# Editing a nanobody against ribosomal protein S24e

The target is 30S ribosomal protein S24e from a Euryarchaeota archaeon.

Target sequence: MQVIERKDNPLLDRVEIRFVWDHPNSSTPKLEEMVSAATKIEPGANSELVFVKDVSTRYGMPRTTGLALIYASEEAASIEPSYIVGRHNKFRGEDGASDEPAKPEEESQSTDEQEEGGDE

Starting nanobody, numbered sequentially along the chain: QVQLVQSGGGLVQAGGSLRLSCAASVRLDSISEMGWYRQAPGKQRELVADIFSSGGELYADSGKGRFTISRDNAKNTVYLQMNRLKPEDTAVYYCHAETLRYGGREAWGQGTQVTVSS

Predicted starting complex, target first:
Amino acid sequence: MQVIERKDNPLLDRVEIRFVWDHPNSSTPKLEEMVSAATKIEPGANSELVFVKDVSTRYGMPRTTGLALIYASEEAASIEPSYIVGRHNKFRGEDGASDEPAKPEEESQSTDEQEEGGDE
Amino acid sequence: QVQLVQSGGGLVQAGGSLRLSCAASVRLDSISEMGWYRQAPGKQRELVADIFSSGGELYADSGKGRFTISRDNAKNTVYLQMNRLKPEDTAVYYCHAETLRYGGREAWGQGTQVTVSS
Repeated sequence: MQVIERKDNPLLDRVEIRFVWDHPNSSTPKLEEMVSAATKIEPGANSELVFVKDVSTRYGMPRTTGLALIYASEEAASIEPSYIVGRHNKFRGEDGASDEPAKPEEESQSTDEQEEGGDE
Repeated sequence: QVQLVQSGGGLVQAGGSLRLSCAASVRLDSISEMGWYRQAPGKQRELVADIFSSGGELYADSGKGRFTISRDNAKNTVYLQMNRLKPEDTAVYYCHAETLRYGGREAWGQGTQVTVSS
């Protein structure tokens, strides 16, 4: 993962990271992996308050781009739409952790990552 | 519980190379990510490199371009190749793993001293 742009947004109490993930000899990164990588890049980040969106993989290129939003608190994170929260909850917490949603790898191509809760 | 056994390390001259190894007690495909942290005396433990189950790699700036993380699934082992070592790379290096489960259980290796002399 390479950081293209880091923006501190004090009005929303979050950090906004534009990133590129090159995967020439690997599969497309999972949402959980992108969240983990963003958490490890940003000092003091809480992985449960990190949301990855705008994920896109260019056709014919082993390269994925995305946006990581890193919130300072649960209160700050409350502005995230419920469908985004739902996508991330599929790999968070200890309840239901063994579920295999159909499609973290499929987010590489489109705005389908905007789907509300349907990935159960 | 995942157990991590480290090998490699030791004393090397500046400009030299070392390869660290970390063997896991379970198959790597059950581990969501493995990687390396280091801690120099009087400093906080910091990320060095990470490799994800997808094969994606993450490098801290301190070793970028000099260090390469890799894995061998047949041996359940992750490697850190460290080239062009500098005295400031002197630290204890720890292997780290997280499982694929939510709230990820983590494991740490025993630590390996790397000393780079000028």

Every structure and every verdict on binding here comes from computation, not measurement.

## Trial 1: F52V

F52V is expected to reduce affinity sharply relative to the starting design, our first template. In the binder's CDR2 loop, F52 lays its ring against target W21, E33 and A37. Valine is also hydrophobic but probably too short to cover that surface, and the variant has no reliable predicted binding mode.

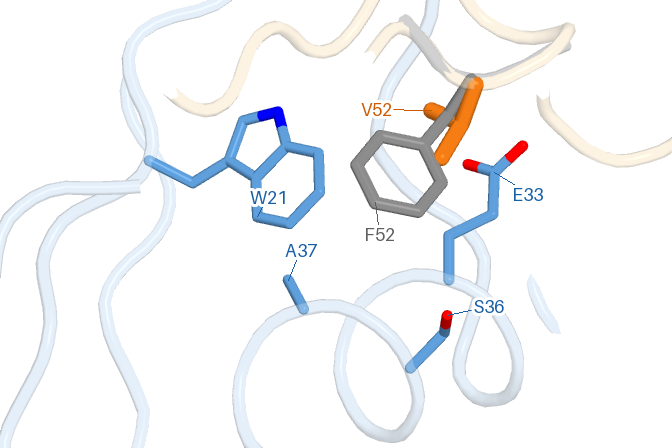
F52V laid onto the template's pose, with the old side chain in gray, the new one in orange and target W21, E33, S36 and A37 in blue. Throughout, dashed lines are the polar contacts of just the one model drawn; a bond that most other predictions lack is treated as absent in the text.

## Trial 2: F52E and L58K

Together, F52E and L58K are expected to reduce affinity greatly. Binder L58, also in CDR2, normally rests against target A37, K40 and I41, so both edits put charges where nonpolar side chains sat. Burying a charge is costly, which may explain why the complex becomes uncertain, though either edit could be responsible.

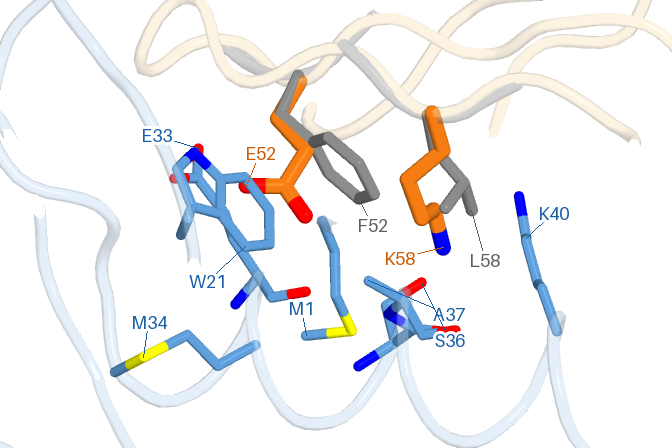
F52E and L58K overlaid on the template's pose, near target W21, E33, A37 and K40.

## Trial 3: L58F

With L58F alone, a large reduction in affinity is expected. Phenylalanine preserves the hydrophobic character, yet the binder can no longer be placed with confidence. The spot beside target A37, K40 and I41 seems to care about shape, accepting branched leucine more readily than a broad, rigid ring.

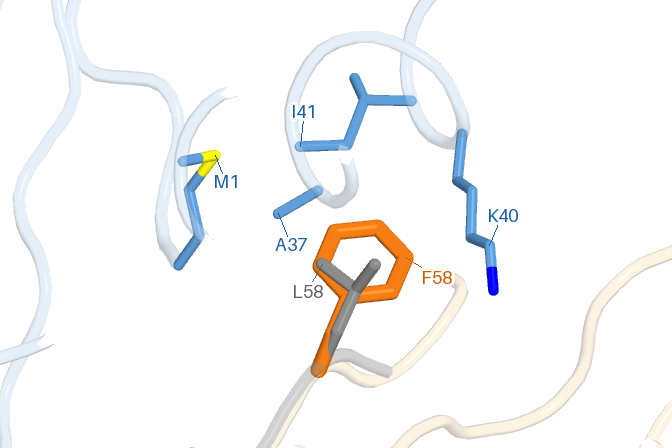
L58F on the template's pose, with target M1, A37, K40 and I41.

## Trial 4: E33Q and F52Y

The pair E33Q and F52Y is expected to reduce affinity. Binder E33, in CDR1, forms a hydrogen bond to target S36 and a salt bridge with target K40. Glutamine lacks the charge for that bridge, while tyrosine adds a hydroxyl to the ring at binder position 52. The lost charge is a plausible cause, but the pose is unreliable and the effects cannot be separated.

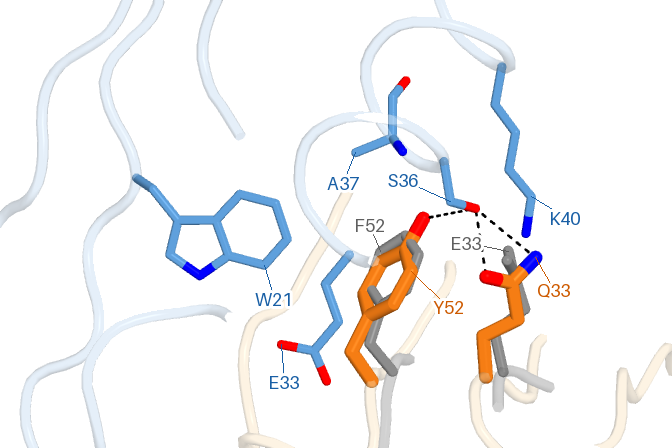
E33Q and F52Y beside target W21, E33, S36, A37 and K40.

## Trial 5: S32D and G56L

Combining S32D with G56L is expected to enhance affinity, and both enter the template. In CDR2, G56 only grazed target W21 and S26, whereas leucine nestles against target W21, S26, P29 and E33. In CDR1, S32 brushed target E33, and the aspartate finds no lasting partner. The added packing is the likelier explanation, although it is not tested alone.

Neighbours adjust too. The backbone of binder E57 gains a hydrogen bond to target W21, binder L58 reaches target M1, and binder E98 forms a salt bridge with target K40. Binder S53 gives up its hydrogen bonds to target E33, and binder S54 its backbone bond to target S27.

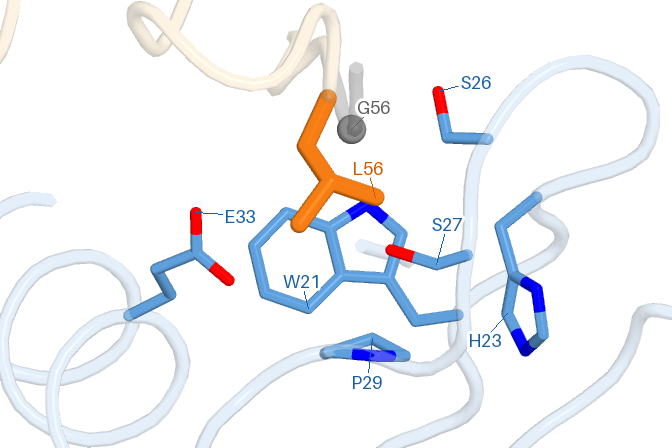
G56L among target W21, H23, S26, P29 and E33.

## Trial 6: L56Y and L58W

L56Y with L58W is expected to reduce affinity steeply. The template's L56 sits by target W21 and P29, and its L58 by target M1, A37 and I41. With large aromatics in both places, no convincing complex emerges. Crowding is a reasonable guess, in line with L58F.

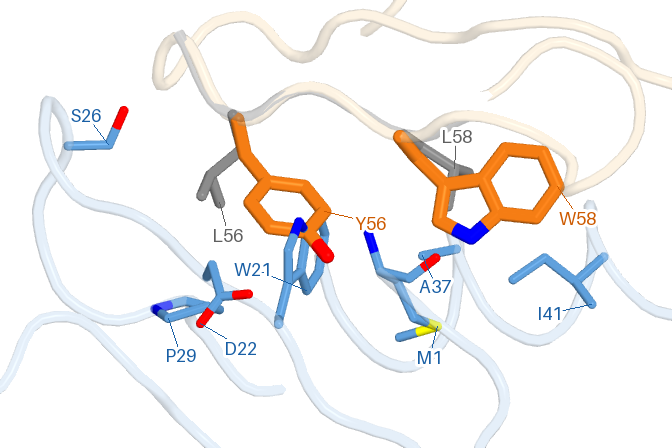
L56Y and L58W laid onto the template's pose, with target M1, W21, P29, A37 and I41.

## Trial 7: L56T, Y59A and R101F

After L56T, Y59A and R101F, expected affinity falls far below the template's. Binder Y59 in CDR2 only skims target M1, and binder R101 in CDR3 only skims target K90 and F91. That leaves the smaller, more polar threonine in place of well-packed L56 as a natural suspect, but there is no trustworthy pose to check.

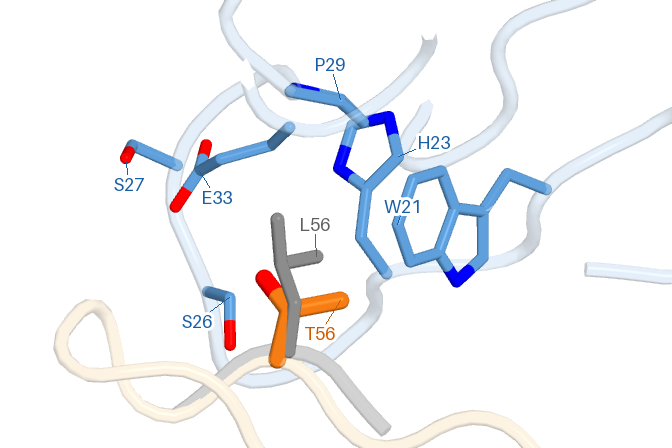
L56T overlaid on the template's pose, near target W21, S26, P29 and E33.

## Trial 8: D32R

D32R is expected to leave affinity about the same, so the template keeps D32. The aspartate has no stable target contact, while arginine forms a salt bridge with target E32 and the binder shifts its pose. The new bridge may simply be offset by that shift or by the cost of shedding water.

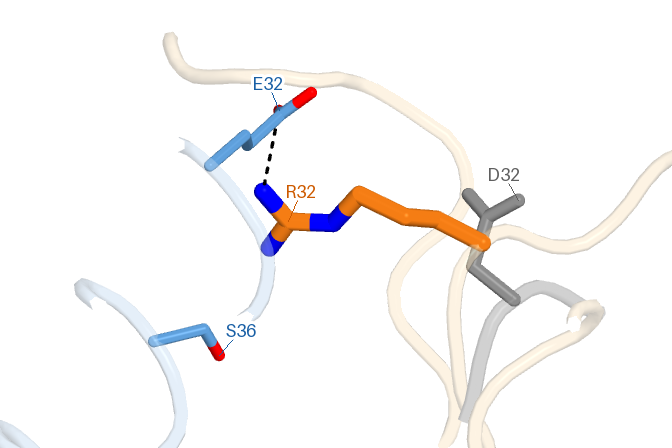
D32R with target E32 and S36.

## Trial 9: E33D

Shortening a CDR1 acid with E33D is expected to enhance affinity, and the edit is carried forward. Binder D33 retains the salt bridge with target K40 but loses glutamate's hydrogen bond to target S36. The contacts alone do not explain the gain. Perhaps the shorter side chain holds its charge in place with less flexibility to give up.

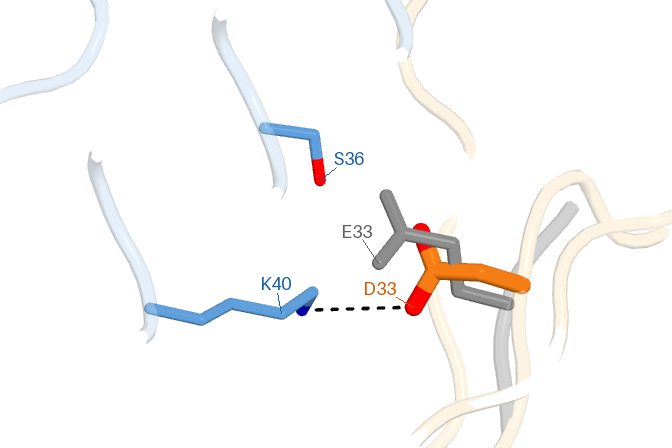
Binder edit E33D next to target S36 and K40.

## Trial 10: F52Y, L100R and G103L

For F52Y, L100R and G103L together, enhanced affinity is expected, and all three join the template. Binder Y52 keeps the ring's contacts with target W21, E33 and S36, and adds hydrogen bonds to S36 and the backbone of A37. Tyrosine suits a surface that offers both packing and polar partners.

In CDR3, R100 loses leucine's contacts with target E32 and S36, while neighbouring binder R101 now leans on and hydrogen bonds to target S36. Binder position 103 has no persistent contact before or after. The gain could come from the tyrosine, the rearranged CDR3 or both.

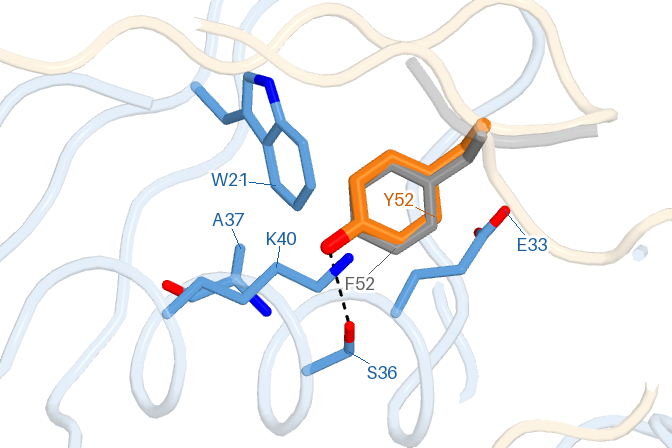
F52Y with target W21, E33, S36, A37 and K40.

## Trial 11: Y52F, R100Y and R101G

Y52F, R100Y and R101G are expected to reduce affinity. Binder F52 still covers the surface around target W21 and E33 but cannot make tyrosine's hydrogen bonds. Glycine removes binder R101's hold on target S36, and position 100 stays unengaged. Losing the polar contacts around target S36 probably matters, though the shares of positions 52 and 101 are unknown.

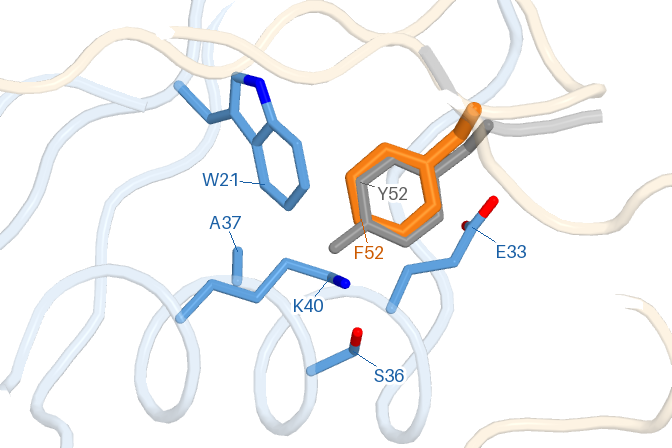
Y52F beside target W21, E33, S36, A37 and K40.

## Trial 12: D50W, Y52N and E57L

A severe reduction in affinity is expected from D50W, Y52N and E57L, all in CDR2. Tryptophan cannot replace binder D50's salt bridge with target K40, and asparagine lacks Y52's ring. Binder E57 bonds to target M1 and W21 through its backbone, which leucine shares. The first two edits therefore look more damaging, although the modelled complex is too uncertain to confirm it.

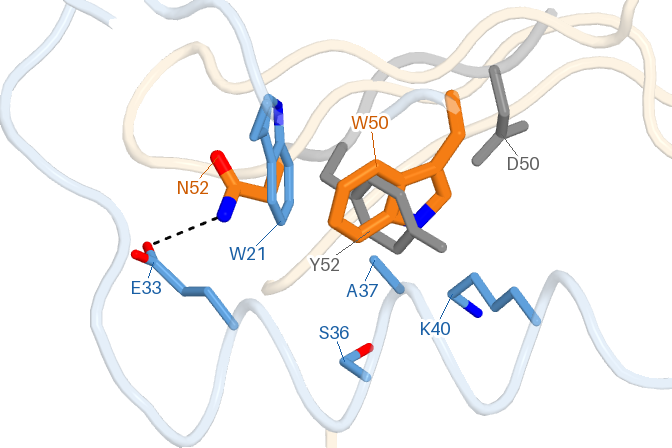
D50W and Y52N near target W21, E33, S36, A37 and K40.

## Trial 13: S54F and Y102R

Pairing S54F with Y102R is expected to reduce affinity. In CDR2, S54's hydrogen bond to target E33 gives way to glancing contacts with target S26, K30 and E33. In CDR3, Y102's packing against target E32 and F91 is exchanged for a hydrogen bond to the backbone of target G93. Binder R101 picks up contact with target E32, apparently too little to compensate.

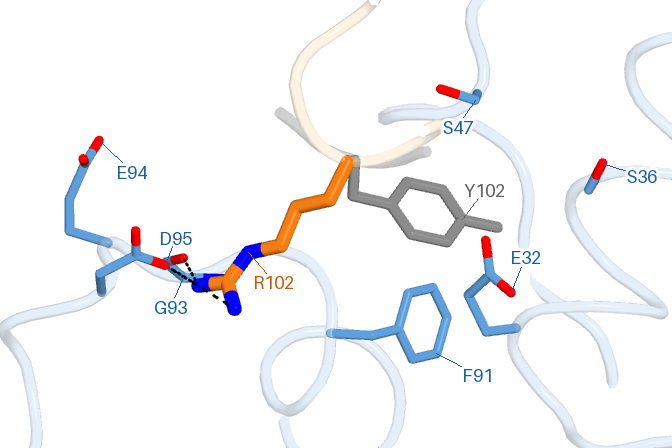
Y102R with target E32, F91 and G93.

## Trial 14: D33F, S54G and R100F

The combination D33F, S54G and R100F is expected to reduce affinity heavily. It removes the binder acid at 33 that pairs with target K40 and the hydroxyl at 54 that bonds to target E33. Binder R100 had no steady contact to lose. No dependable pose results, plausibly because those polar anchors are gone.

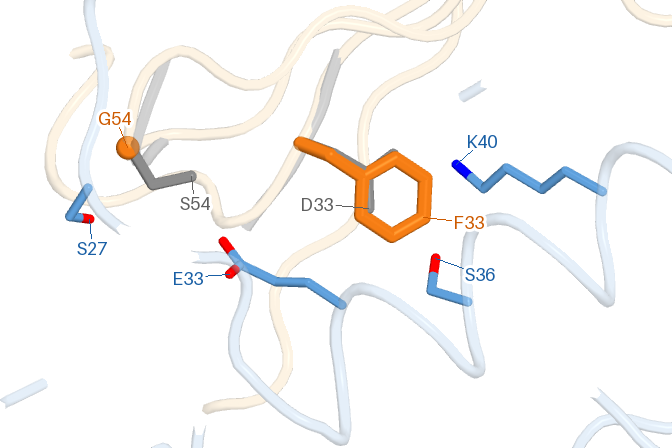
D33F and S54G on the template's pose, with target S27, E33, S36 and K40.

## Trial 15: L56Y, L58D and Y102E

With L56Y, L58D and Y102E, expected affinity is greatly reduced. Each edit replaces a binder packing residue: L56 by target W21 and P29, L58 by target A37 and I41, and Y102 by target E32 and F91. The binding mode is unresolved, but an acid seems ill suited to L58's largely nonpolar site, and binder E102 could repel target E32.

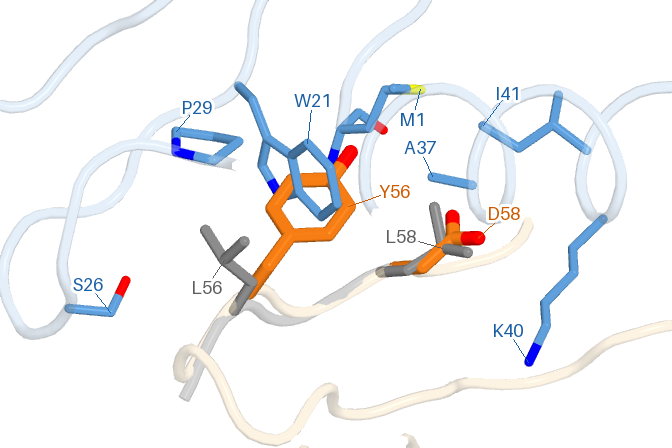
L56Y and L58D laid onto the template's pose, near target W21, P29, A37, K40 and I41.

## Trial 16: S54I and Y59W

S54I plus Y59W is expected to reduce affinity by a wide margin. Binder I54 loses serine's hydrogen bond to target E33 and merely brushes that region, while binder L56 also loses its packing against target E33. Binder W59, like the tyrosine before it, hardly reaches target M1. The losses point toward position 54 but do not fully explain so large a drop.

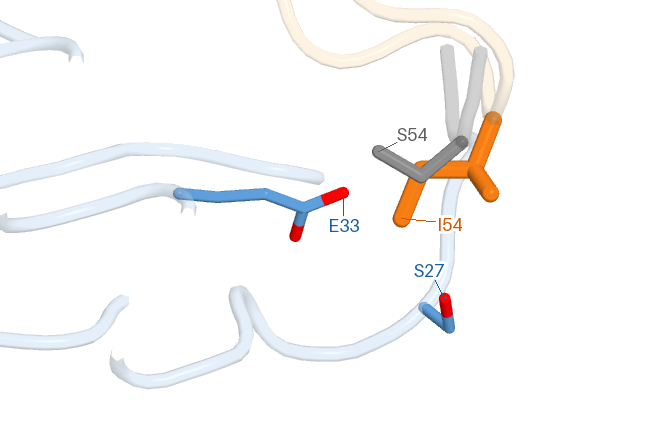
S54I beside target S27 and E33.

## Trial 17: L56F

On its own, L56F is expected to reduce affinity. The ring keeps leucine's contacts with target W21, P29 and E33, drops H23 and reaches M1 and A37. Meanwhile binder Y52 trades packing against target W21 for A37, and binder E57 loses its backbone hydrogen bond to W21. The larger residue appears to fit at its neighbours' expense.

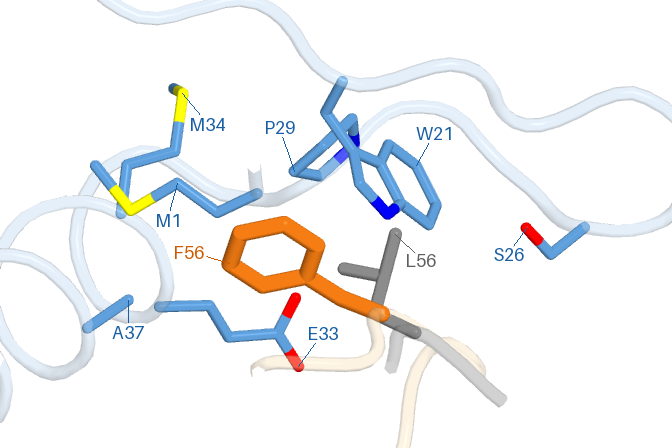
L56F among target M1, W21, P29, E33 and A37.

## Trial 18: L56D

L56D is expected to reduce affinity drastically. Aspartate is close to leucine in shape, but it would bring a negative charge against the rings of target W21 and P29, next to acidic target E33. No clear pose is predicted, consistent with this site needing a hydrophobic partner.

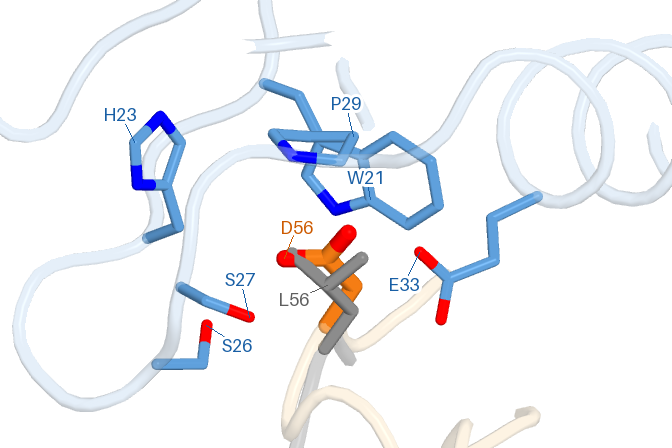
L56D overlaid on the template's pose, with target W21, H23, P29 and E33.

## Trial 19: E57I

For E57I, expected affinity is essentially unchanged, and the template retains E57. Isoleucine makes the same backbone hydrogen bonds to target M1 and W21. Because the main chain supplies these contacts, the side chain probably has room to vary.

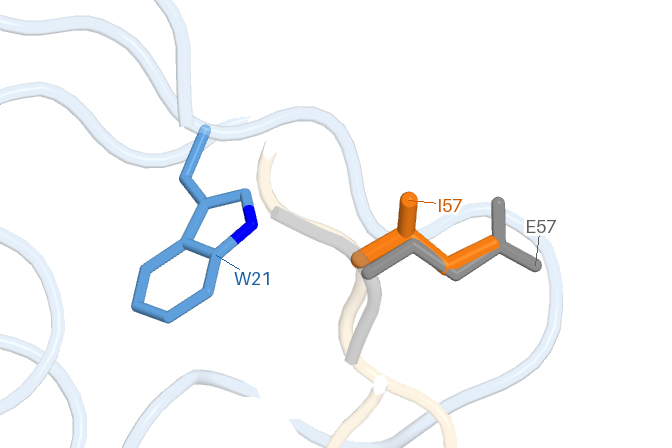
E57I next to target W21.

## The final design

The best design is the template from trial 10, which carries S32D, E33D, F52Y, G56L, L100R and G103L. Together these edits are expected to enhance affinity greatly over the start, and the interface is predicted with confidence.

Final sequence: QVQLVQSGGGLVQAGGSLRLSCAASVRLDSIDDMGWYRQAPGKQRELVADIYSSGLELYADSGKGRFTISRDNAKNTVYLQMNRLKPEDTAVYYCHAETRRYLGREAWGQGTQVTVSS

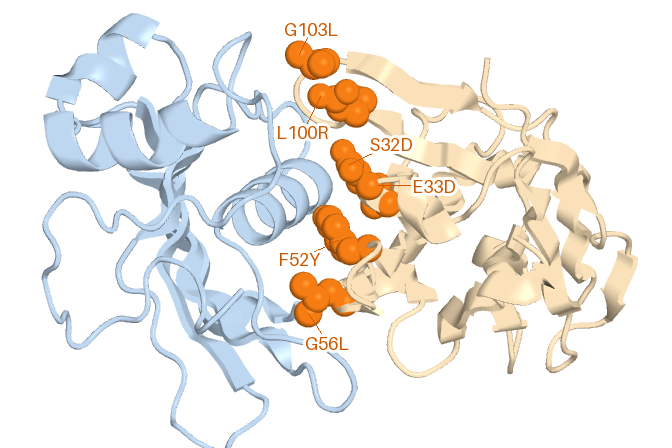
The whole final complex, with the target in pale blue, the binder in pale orange and side chains that differ from the start as orange spheres.

## What this target wants from a binder

The predictions favor a closely fitted CDR2 core at binder positions 52, 56 and 58. Position 52 wants an aromatic ring against target W21 and E33. Tyrosine adds hydrogen bonds to target S36 and A37, though its advantage over phenylalanine is never isolated. Leucine is the favored residue among those tried at 56, beside target W21 and P29, and at 58, beside target M1, A37 and I41.

Around that core, the modelled interface places binder acids D33, D50 and E98 on target K40, with aspartate preferred to glutamate at 33. It also uses binder S54 as a small hydrogen-bonding partner for target E33, binder R101 at target S36, and binder Y102 against target E32 and F91. Support for these last three comes only from combined edits.

The predictions argue against removing the ring at binder position 52, putting aromatics or charges at 56 or 58, adding hydrophobic bulk at 54, or stripping the acids around target K40. Binder positions 32 and 57 look more forgiving, provided the backbone at 57 can still reach target M1 and W21.